Scientist: The target is a monooxygenase: MSKKILQINFKFKVPRTDYEKATFDQFAKPIANVKGLLWKVWIINEEKKEAGGIYLFNDESSLKAYIEGNIVAEVMKHPALSDIDAKIFDVMDKHSNVTHGPIG

The starting nanobody, numbered sequentially along its chain, is: QVQLQESGGGLVQAGGSLRLSCAASAAVSEFSVYGWYRQAPGKERAAAAAANKRGGAFAADSVKGRFTISRDNAKNTVYLQMNSLKPEDTAVYYCAALYYSGELGIYWGQGTQVTVSS

In silico complex, binder last:
Amino acid sequence: MSKKILQINFKFKVPRTDYEKATFDQFAKPIANVKGLLWKVWIINEEKKEAGGIYLFNDESSLKAYIEGNIVAEVMKHPALSDIDAKIFDVMDKHSNVTHGPIG
Amino acid sequence: QVQLQESGGGLVQAGGSLRLSCAASAAVSEFSVYGWYRQAPGKERAAAAAANKRGGAFAADSVKGRFTISRDNAKNTVYLQMNSLKPEDTAVYYCAALYYSGELGIYWGQGTQVTVSS
């Protein structure tokens, strides 16, 4: 019922341009078709070799289906990634709406 | 809080086999992702094999056809069957799981040493 944020962060072991090229077809295109995903913002800090994403899911069940699926399993085993961290947050609707958060 | 404990490591000759076990304090049937990671001397820890709750199984290219991940829900245990072992498989092997039970977490075991002699 309530919307959920998934935040996944990791270190990447390749140059930024290689990371961007490799992830577009392997992850970005398939992720665009994930059921219940409202949006994903891809994030990167090149200097720290850290990247990841912030995802808004329509509900908890859609988020669970995603983390149980093949895409997250591939992230967990990917040889170019390390130090993977994953967190789930509830959306604070009132505060997010006041600050124009794209929650809906 | 999930506890993971590996066993079954040891010394084995090249071409041999080992089966690693990972006993879990939570139901392994509920793990979103479970897997085995290894850290060879002088290298970063990397995934060897993983599986998801849907039954999909994945293996690193270097171990495809030789390593098989499985689980026994009744024994609450995850396994790694390692066949046709090579000296380059020498590493500390860690069990890991991604698990959501109200809070999402990635849990790691303490590791078990596998040494493959030529």

Colleague: All structures and binding outcomes here are computed predictions, and none has been measured.

Scientist: The first round is F58Y. The binder's Phe58, in CDR2, rests against Ala73 and Lys77 on a target helix. What happens?

Colleague: Predicted binding is about the same, so Phe58 stays. Tyrosine keeps the Lys77 contact but loses Ala73, and its hydroxyl finds no evident partner.

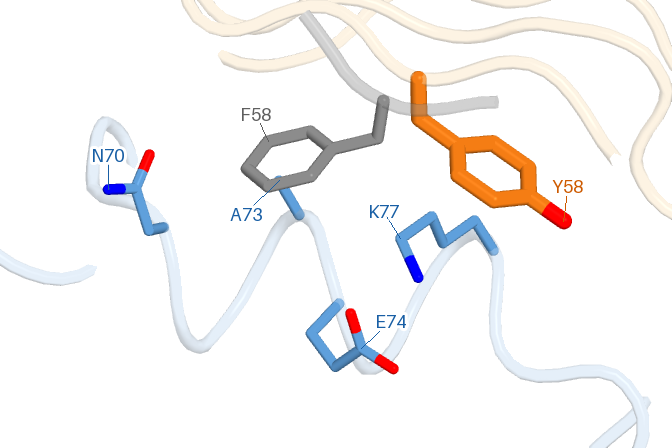
F58Y is shown with Asn70, Ala73, Glu74 and Lys77, the old side chain in gray, the new in orange and target residues in blue. Only one of the repeated predictions is pictured each time, with dashes for its possible hydrogen bonds; the text follows the consensus of the predictions, so the two can differ.

Scientist: What about N52G? Asn52, also in CDR2, hydrogen-bonds to the target's Asn70 and Gly69 backbone.

Colleague: Predicted affinity is lower. Glycine only grazes the target's Glu68 and Ala73. Neighboring binder residues form new polar contacts, but these apparently cannot replace the asparagine's bonds.

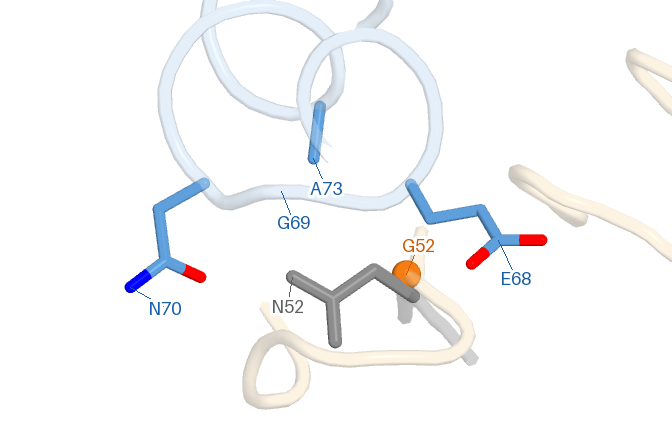
N52G is shown with target Glu68, Gly69, Asn70 and Ala73.

Scientist: And F58A, removing the ring that lies on the target's Ala73 and Lys77?

Colleague: Predicted affinity hardly moves, and the running best stands. Alanine still touches Lys77, and the binder picks up contacts elsewhere, so the ring seems dispensable.

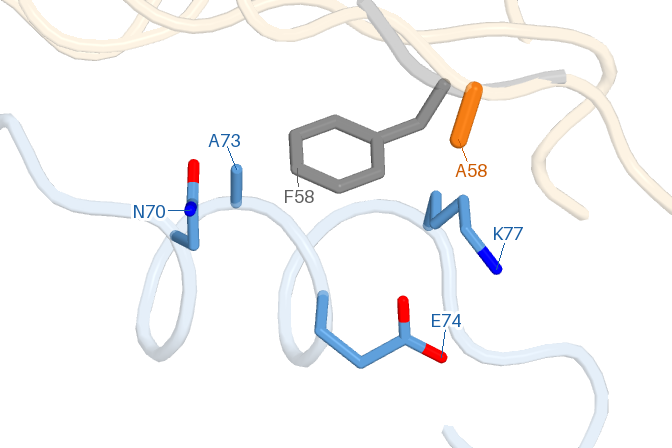
F58A is shown with target Asn70, Ala73, Glu74 and Lys77.

Scientist: Next is R54Y+Y100R+L104Y. In CDR2, Arg54 touches the target's Gly69 and bonds to its Ala65 backbone. In CDR3, Tyr100 hydrogen-bonds to target Glu60 and contacts Lys64 and Ile88, while Leu104 lies along target strand residues Ala86, Lys87 and Ile88.

Colleague: Predicted binding is far weaker. No reliable bound arrangement emerges, and this round alone cannot say which substitution is responsible.

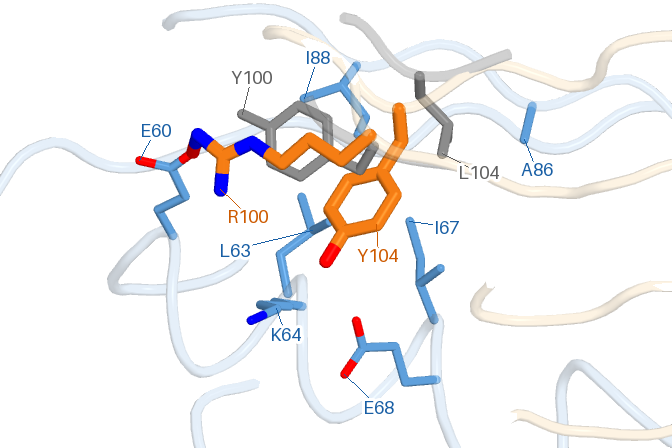
L104Y and Y100R are shown with target Glu60, Leu63, Lys64, Ile67, Glu68, Ala86 and Ile88.

Scientist: How does V33M fare? Val33, in CDR1, sits against the target's Ala73 and Met76.

Colleague: It is computed to be unfavorable. The placement is too uncertain to read contacts from, though the longer methionine may not fit where compact valine does.

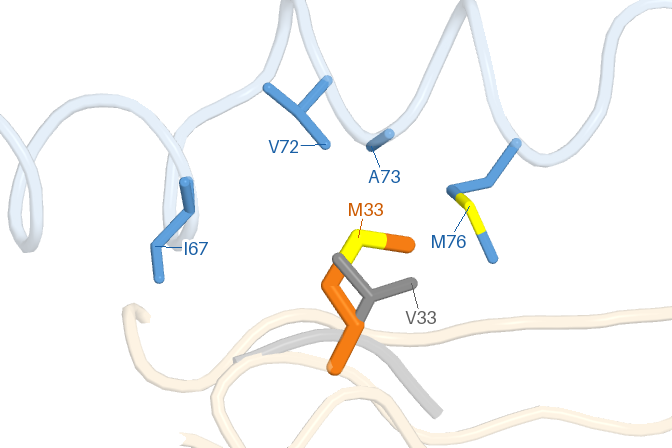
V33M is shown with target Ile67, Val72, Ala73 and Met76.

Scientist: Next door is S32D. The binder's Ser32 touches target Ile67 and Glu68.

Colleague: Predicted affinity is much lower, with no trustworthy model of the complex. Aspartate would put a negative charge beside both a hydrophobic side chain and an acidic one, a plausible cause.

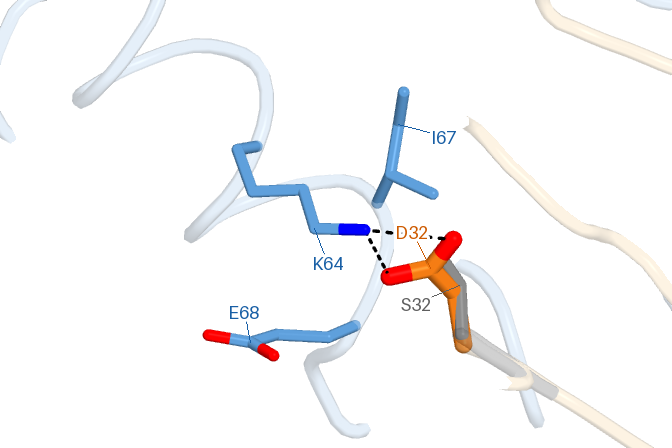
S32D is shown with target Lys64, Ile67 and Glu68.

Scientist: What does L104Y do alone, replacing the leucine on the target's Ala86, Lys87 and Ile88?

Colleague: It is computed to be strongly unfavorable, and the binder has no dependable placement. A bulky ring with a polar tip may fit poorly against this strand. This substitution could by itself account for the earlier triple's result.

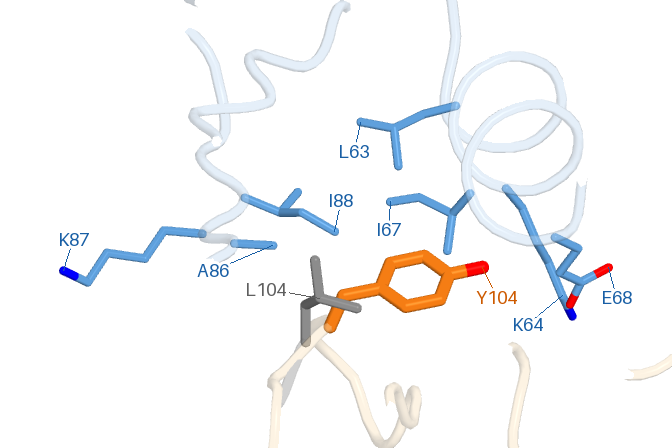
L104Y is shown with target Leu63, Lys64, Ile67, Glu68, Ala86, Lys87 and Ile88.

Scientist: Now S32A, at the serine beside the target's Ile67 and Glu68?

Colleague: Predicted binding is stronger, and this becomes the running best. Alanine keeps the same neighbors, while the binder's Arg54 loses its bond to target Ala65. The contacts don't explain the gain, but a small nonpolar group probably suits Ile67 better than a hydroxyl or a charge.

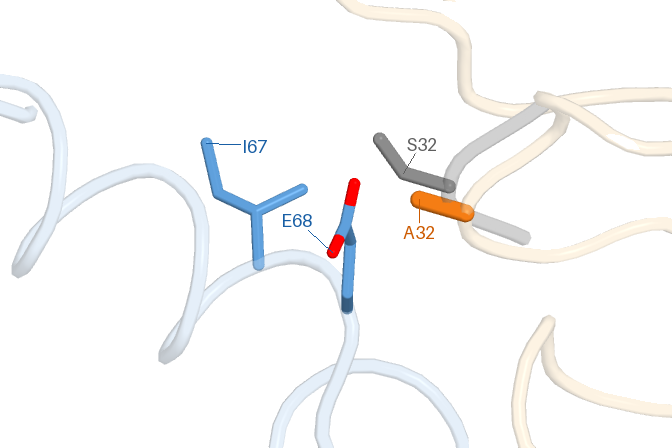
S32A is shown with target Ile67 and Glu68.

Scientist: Then R54Y alone. The binder's Arg54 now only brushes target Glu68.

Colleague: Predicted affinity is essentially unchanged, so arginine stays. Tyrosine hydrogen-bonds to Glu68, but a bond that may be exposed to water need not add much.

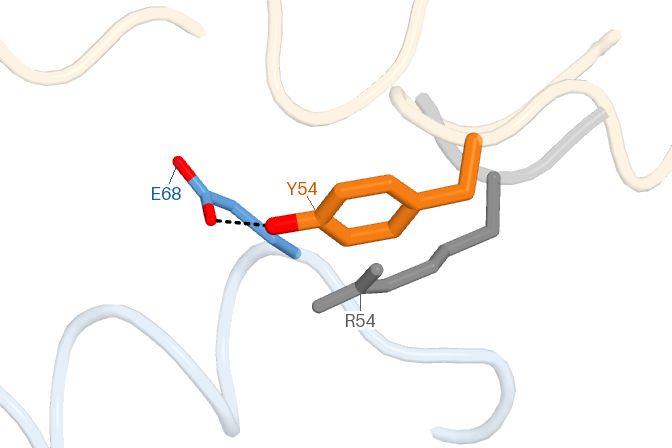
R54Y is shown with target Glu68.

Scientist: What about R54Y+G56D+F58L, all in CDR2? Arg54 skims target Glu68, Gly56 has no consistent partner, and Phe58 covers target Ala73 and Lys77.

Colleague: The combination is computed to be favorable and becomes the running best. Tyr54 bonds to and leans on Glu68, Asp56 grazes target Asn70, and Leu58 adds target Glu74 to the old contacts. The binder's Leu98 also meets target Met76. Closer overall packing may be the reason, but no single substitution can take the credit.

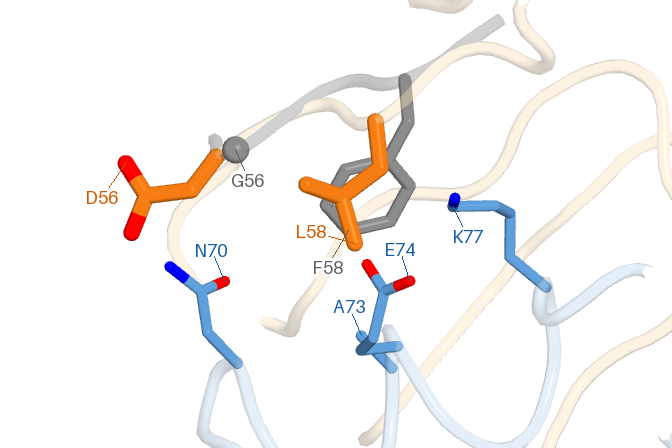
F58L and G56D are shown with target Asn70, Ala73, Glu74 and Lys77.

Scientist: Next comes Y100V. The binder's Tyr100 hydrogen-bonds to target Glu60 and now lies against Lys64, Ile67 and Ile88.

Colleague: Predicted binding is far weaker. Valine scarcely reaches Ile67 and loses the rest. Tyrosine likely matters because it spans the target's helix and strand, offering a ring to the nonpolar surfaces and a hydroxyl to the carboxylate.

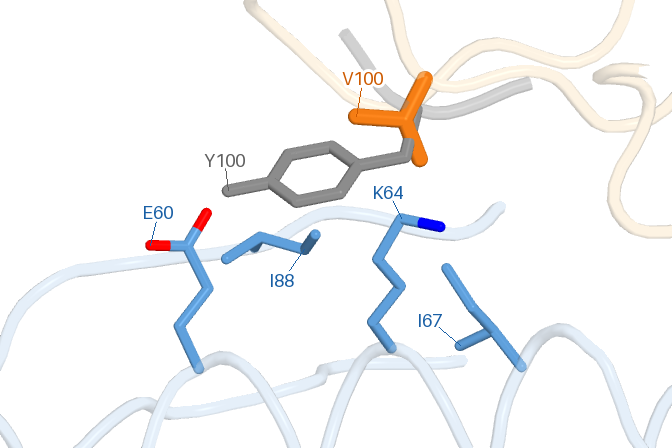
Y100V is shown with target Glu60, Lys64, Ile67 and Ile88.

Scientist: And Y54F+L98M+Y100L? Tyr54 bonds to target Glu68, CDR3's Leu98 touches target Met76, and Tyr100 has the same contacts, including target Glu60.

Colleague: Predicted affinity is lower. Phe54 makes only glancing contact with Glu68, and Met98 adds target Val72. Leu100 keeps target Lys64, Ile67 and Ile88 but loses Glu60. That loss is a reasonable suspect, although the effects are not separated here.

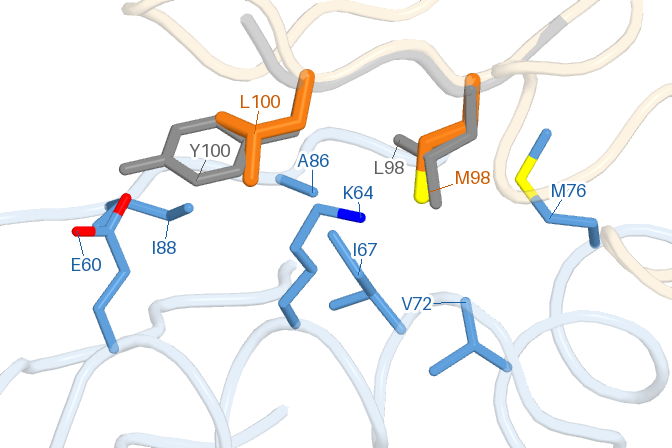
Y100L and L98M are shown with target Glu60, Lys64, Ile67, Val72, Met76, Ala86 and Ile88.

Scientist: How about D56Q? The binder's Asp56 just grazes target Asn70.

Colleague: The substitution is computed to be neutral, so Asp56 remains. Glutamine makes equally faint contact, which suggests that the negative charge contributes little.

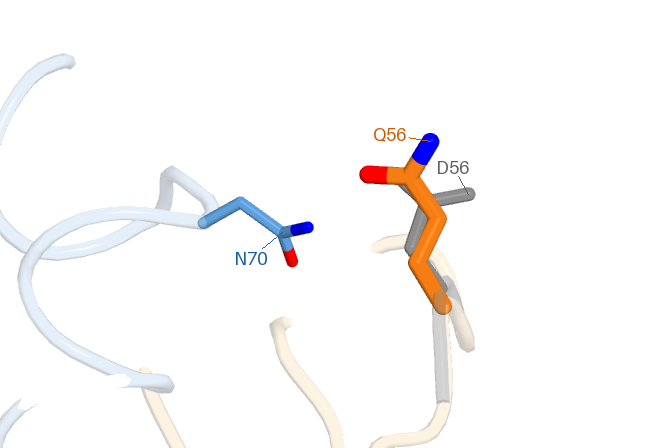
D56Q is shown with target Asn70.

Scientist: Then N52H. The binder's Asn52 now rests on target Gly69 and hydrogen-bonds to Asn70.

Colleague: Predicted binding is weaker. Histidine touches the target's Glu68, Gly69, Asn70 and Ala73 and bonds to the Glu68 backbone, yet it gives up the Asn70 bond. Glycine lacks that bond too, so it may count for more than broad contact.

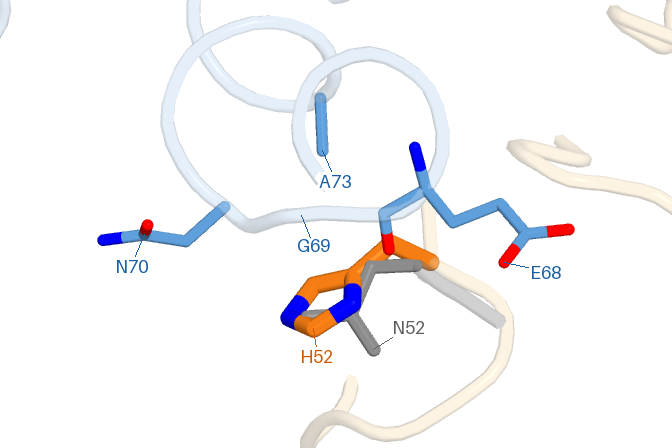
N52H is shown with target Glu68, Gly69, Asn70 and Ala73.

Scientist: What does A50V do? Ala50, in CDR2, hardly reaches the target's Lys77.

Colleague: Predicted affinity is much higher, making this the running best. Valine settles against target Ala73 and Lys77. Its added methyl groups probably fill a gap beside the alanine and the lysine's hydrocarbon stem.

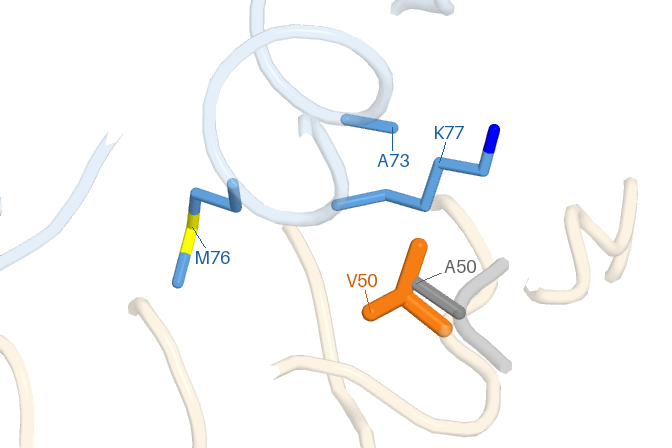
A50V is shown with target Ala73, Met76 and Lys77.

Scientist: And D56I, where the binder's aspartate lightly touches target Asn70?

Colleague: Predicted binding holds level, and aspartate is kept. Isoleucine also only skims Asn70. Acidic, neutral polar and hydrophobic side chains fare alike, probably because this position lies at the interface's edge.

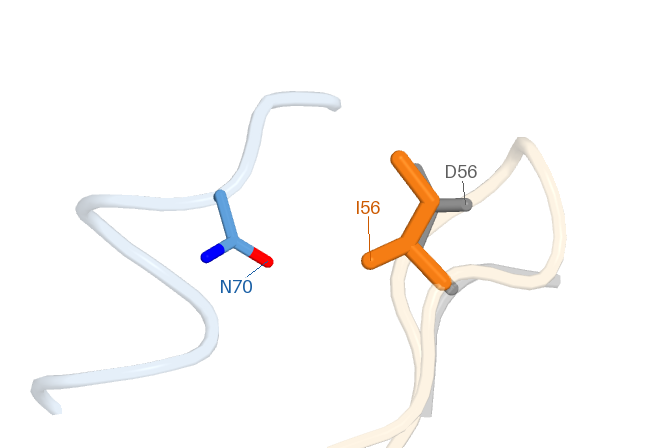
D56I is shown with target Asn70.

Scientist: What about L104F? The binder's Leu104 still lines the target's Ala86, Lys87 and Ile88.

Colleague: It is computed to be unfavorable. Phenylalanine keeps those contacts and adds target Ile67, so lost contacts are not the explanation. Taken with tyrosine's result, this suggests that rings fit less well than leucine, with a hydroxyl adding to the cost.

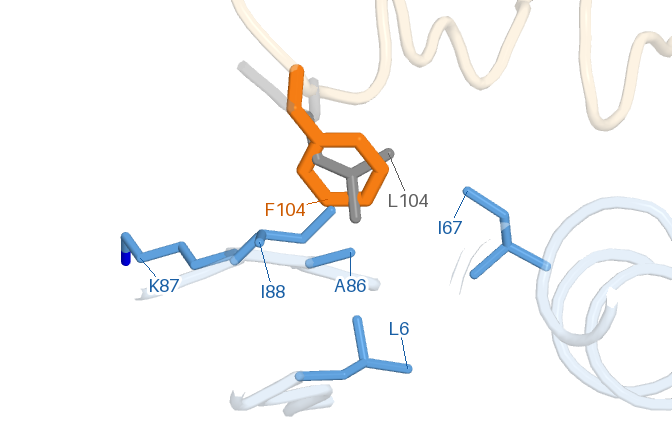
L104F is shown with target Leu6, Ile67, Ala86, Lys87 and Ile88.

Scientist: Now Y54F alone. In the running best, Tyr54 leans on target Glu68 without a hydrogen bond.

Colleague: Predicted affinity is about the same, so tyrosine stays. Phenylalanine rests on Glu68 too, implying that the hydroxyl is unnecessary.

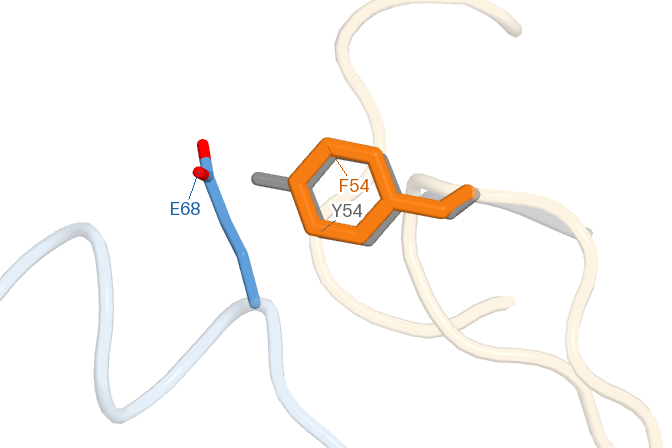
Y54F is shown with target Glu68.

Scientist: Which design is best overall?

Colleague: The one carrying S32A+A50V+R54Y+G56D+F58L. Its predicted binding is far stronger than the starting nanobody's, and its interface is modelled with confidence.

Its sequence is: QVQLQESGGGLVQAGGSLRLSCAASAAVSEFAVYGWYRQAPGKERAAAAVANKYGDALAADSVKGRFTISRDNAKNTVYLQMNSLKPEDTAVYYCAALYYSGELGIYWGQGTQVTVSS

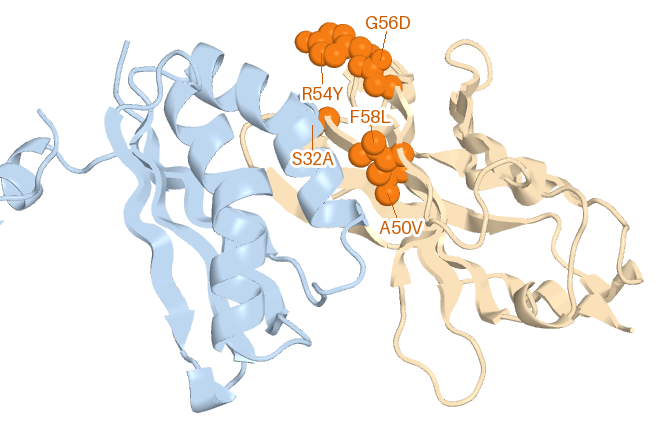
The final complex is shown with the target pale blue, the binder pale orange and side chains that differ from the start as orange spheres.

Scientist: So what does this target want from a binder?

Colleague: The predictions favor compact nonpolar side chains against its helical surface: the binder's Ala32 at target Ile67, Val33 at Ala73 and Met76, and Val50 at Ala73 and Lys77. They also favor the binder's Asn52 for its bond to target Asn70, Tyr100 for reaching both Glu60 and the nonpolar surface around Ile88, and Leu104 along the strand.

The model also shows salt bridges from the binder's Glu44 and Lys53 to target Lys13 and Glu68, respectively, though no round probes them. Binder positions 54, 56 and 58 tolerate varied side chains.

For predicted affinity, the changes to avoid in the binder are a negative charge at 32, a longer side chain at 33, glycine or histidine at 52, a small residue at 100 and an aromatic ring at 104.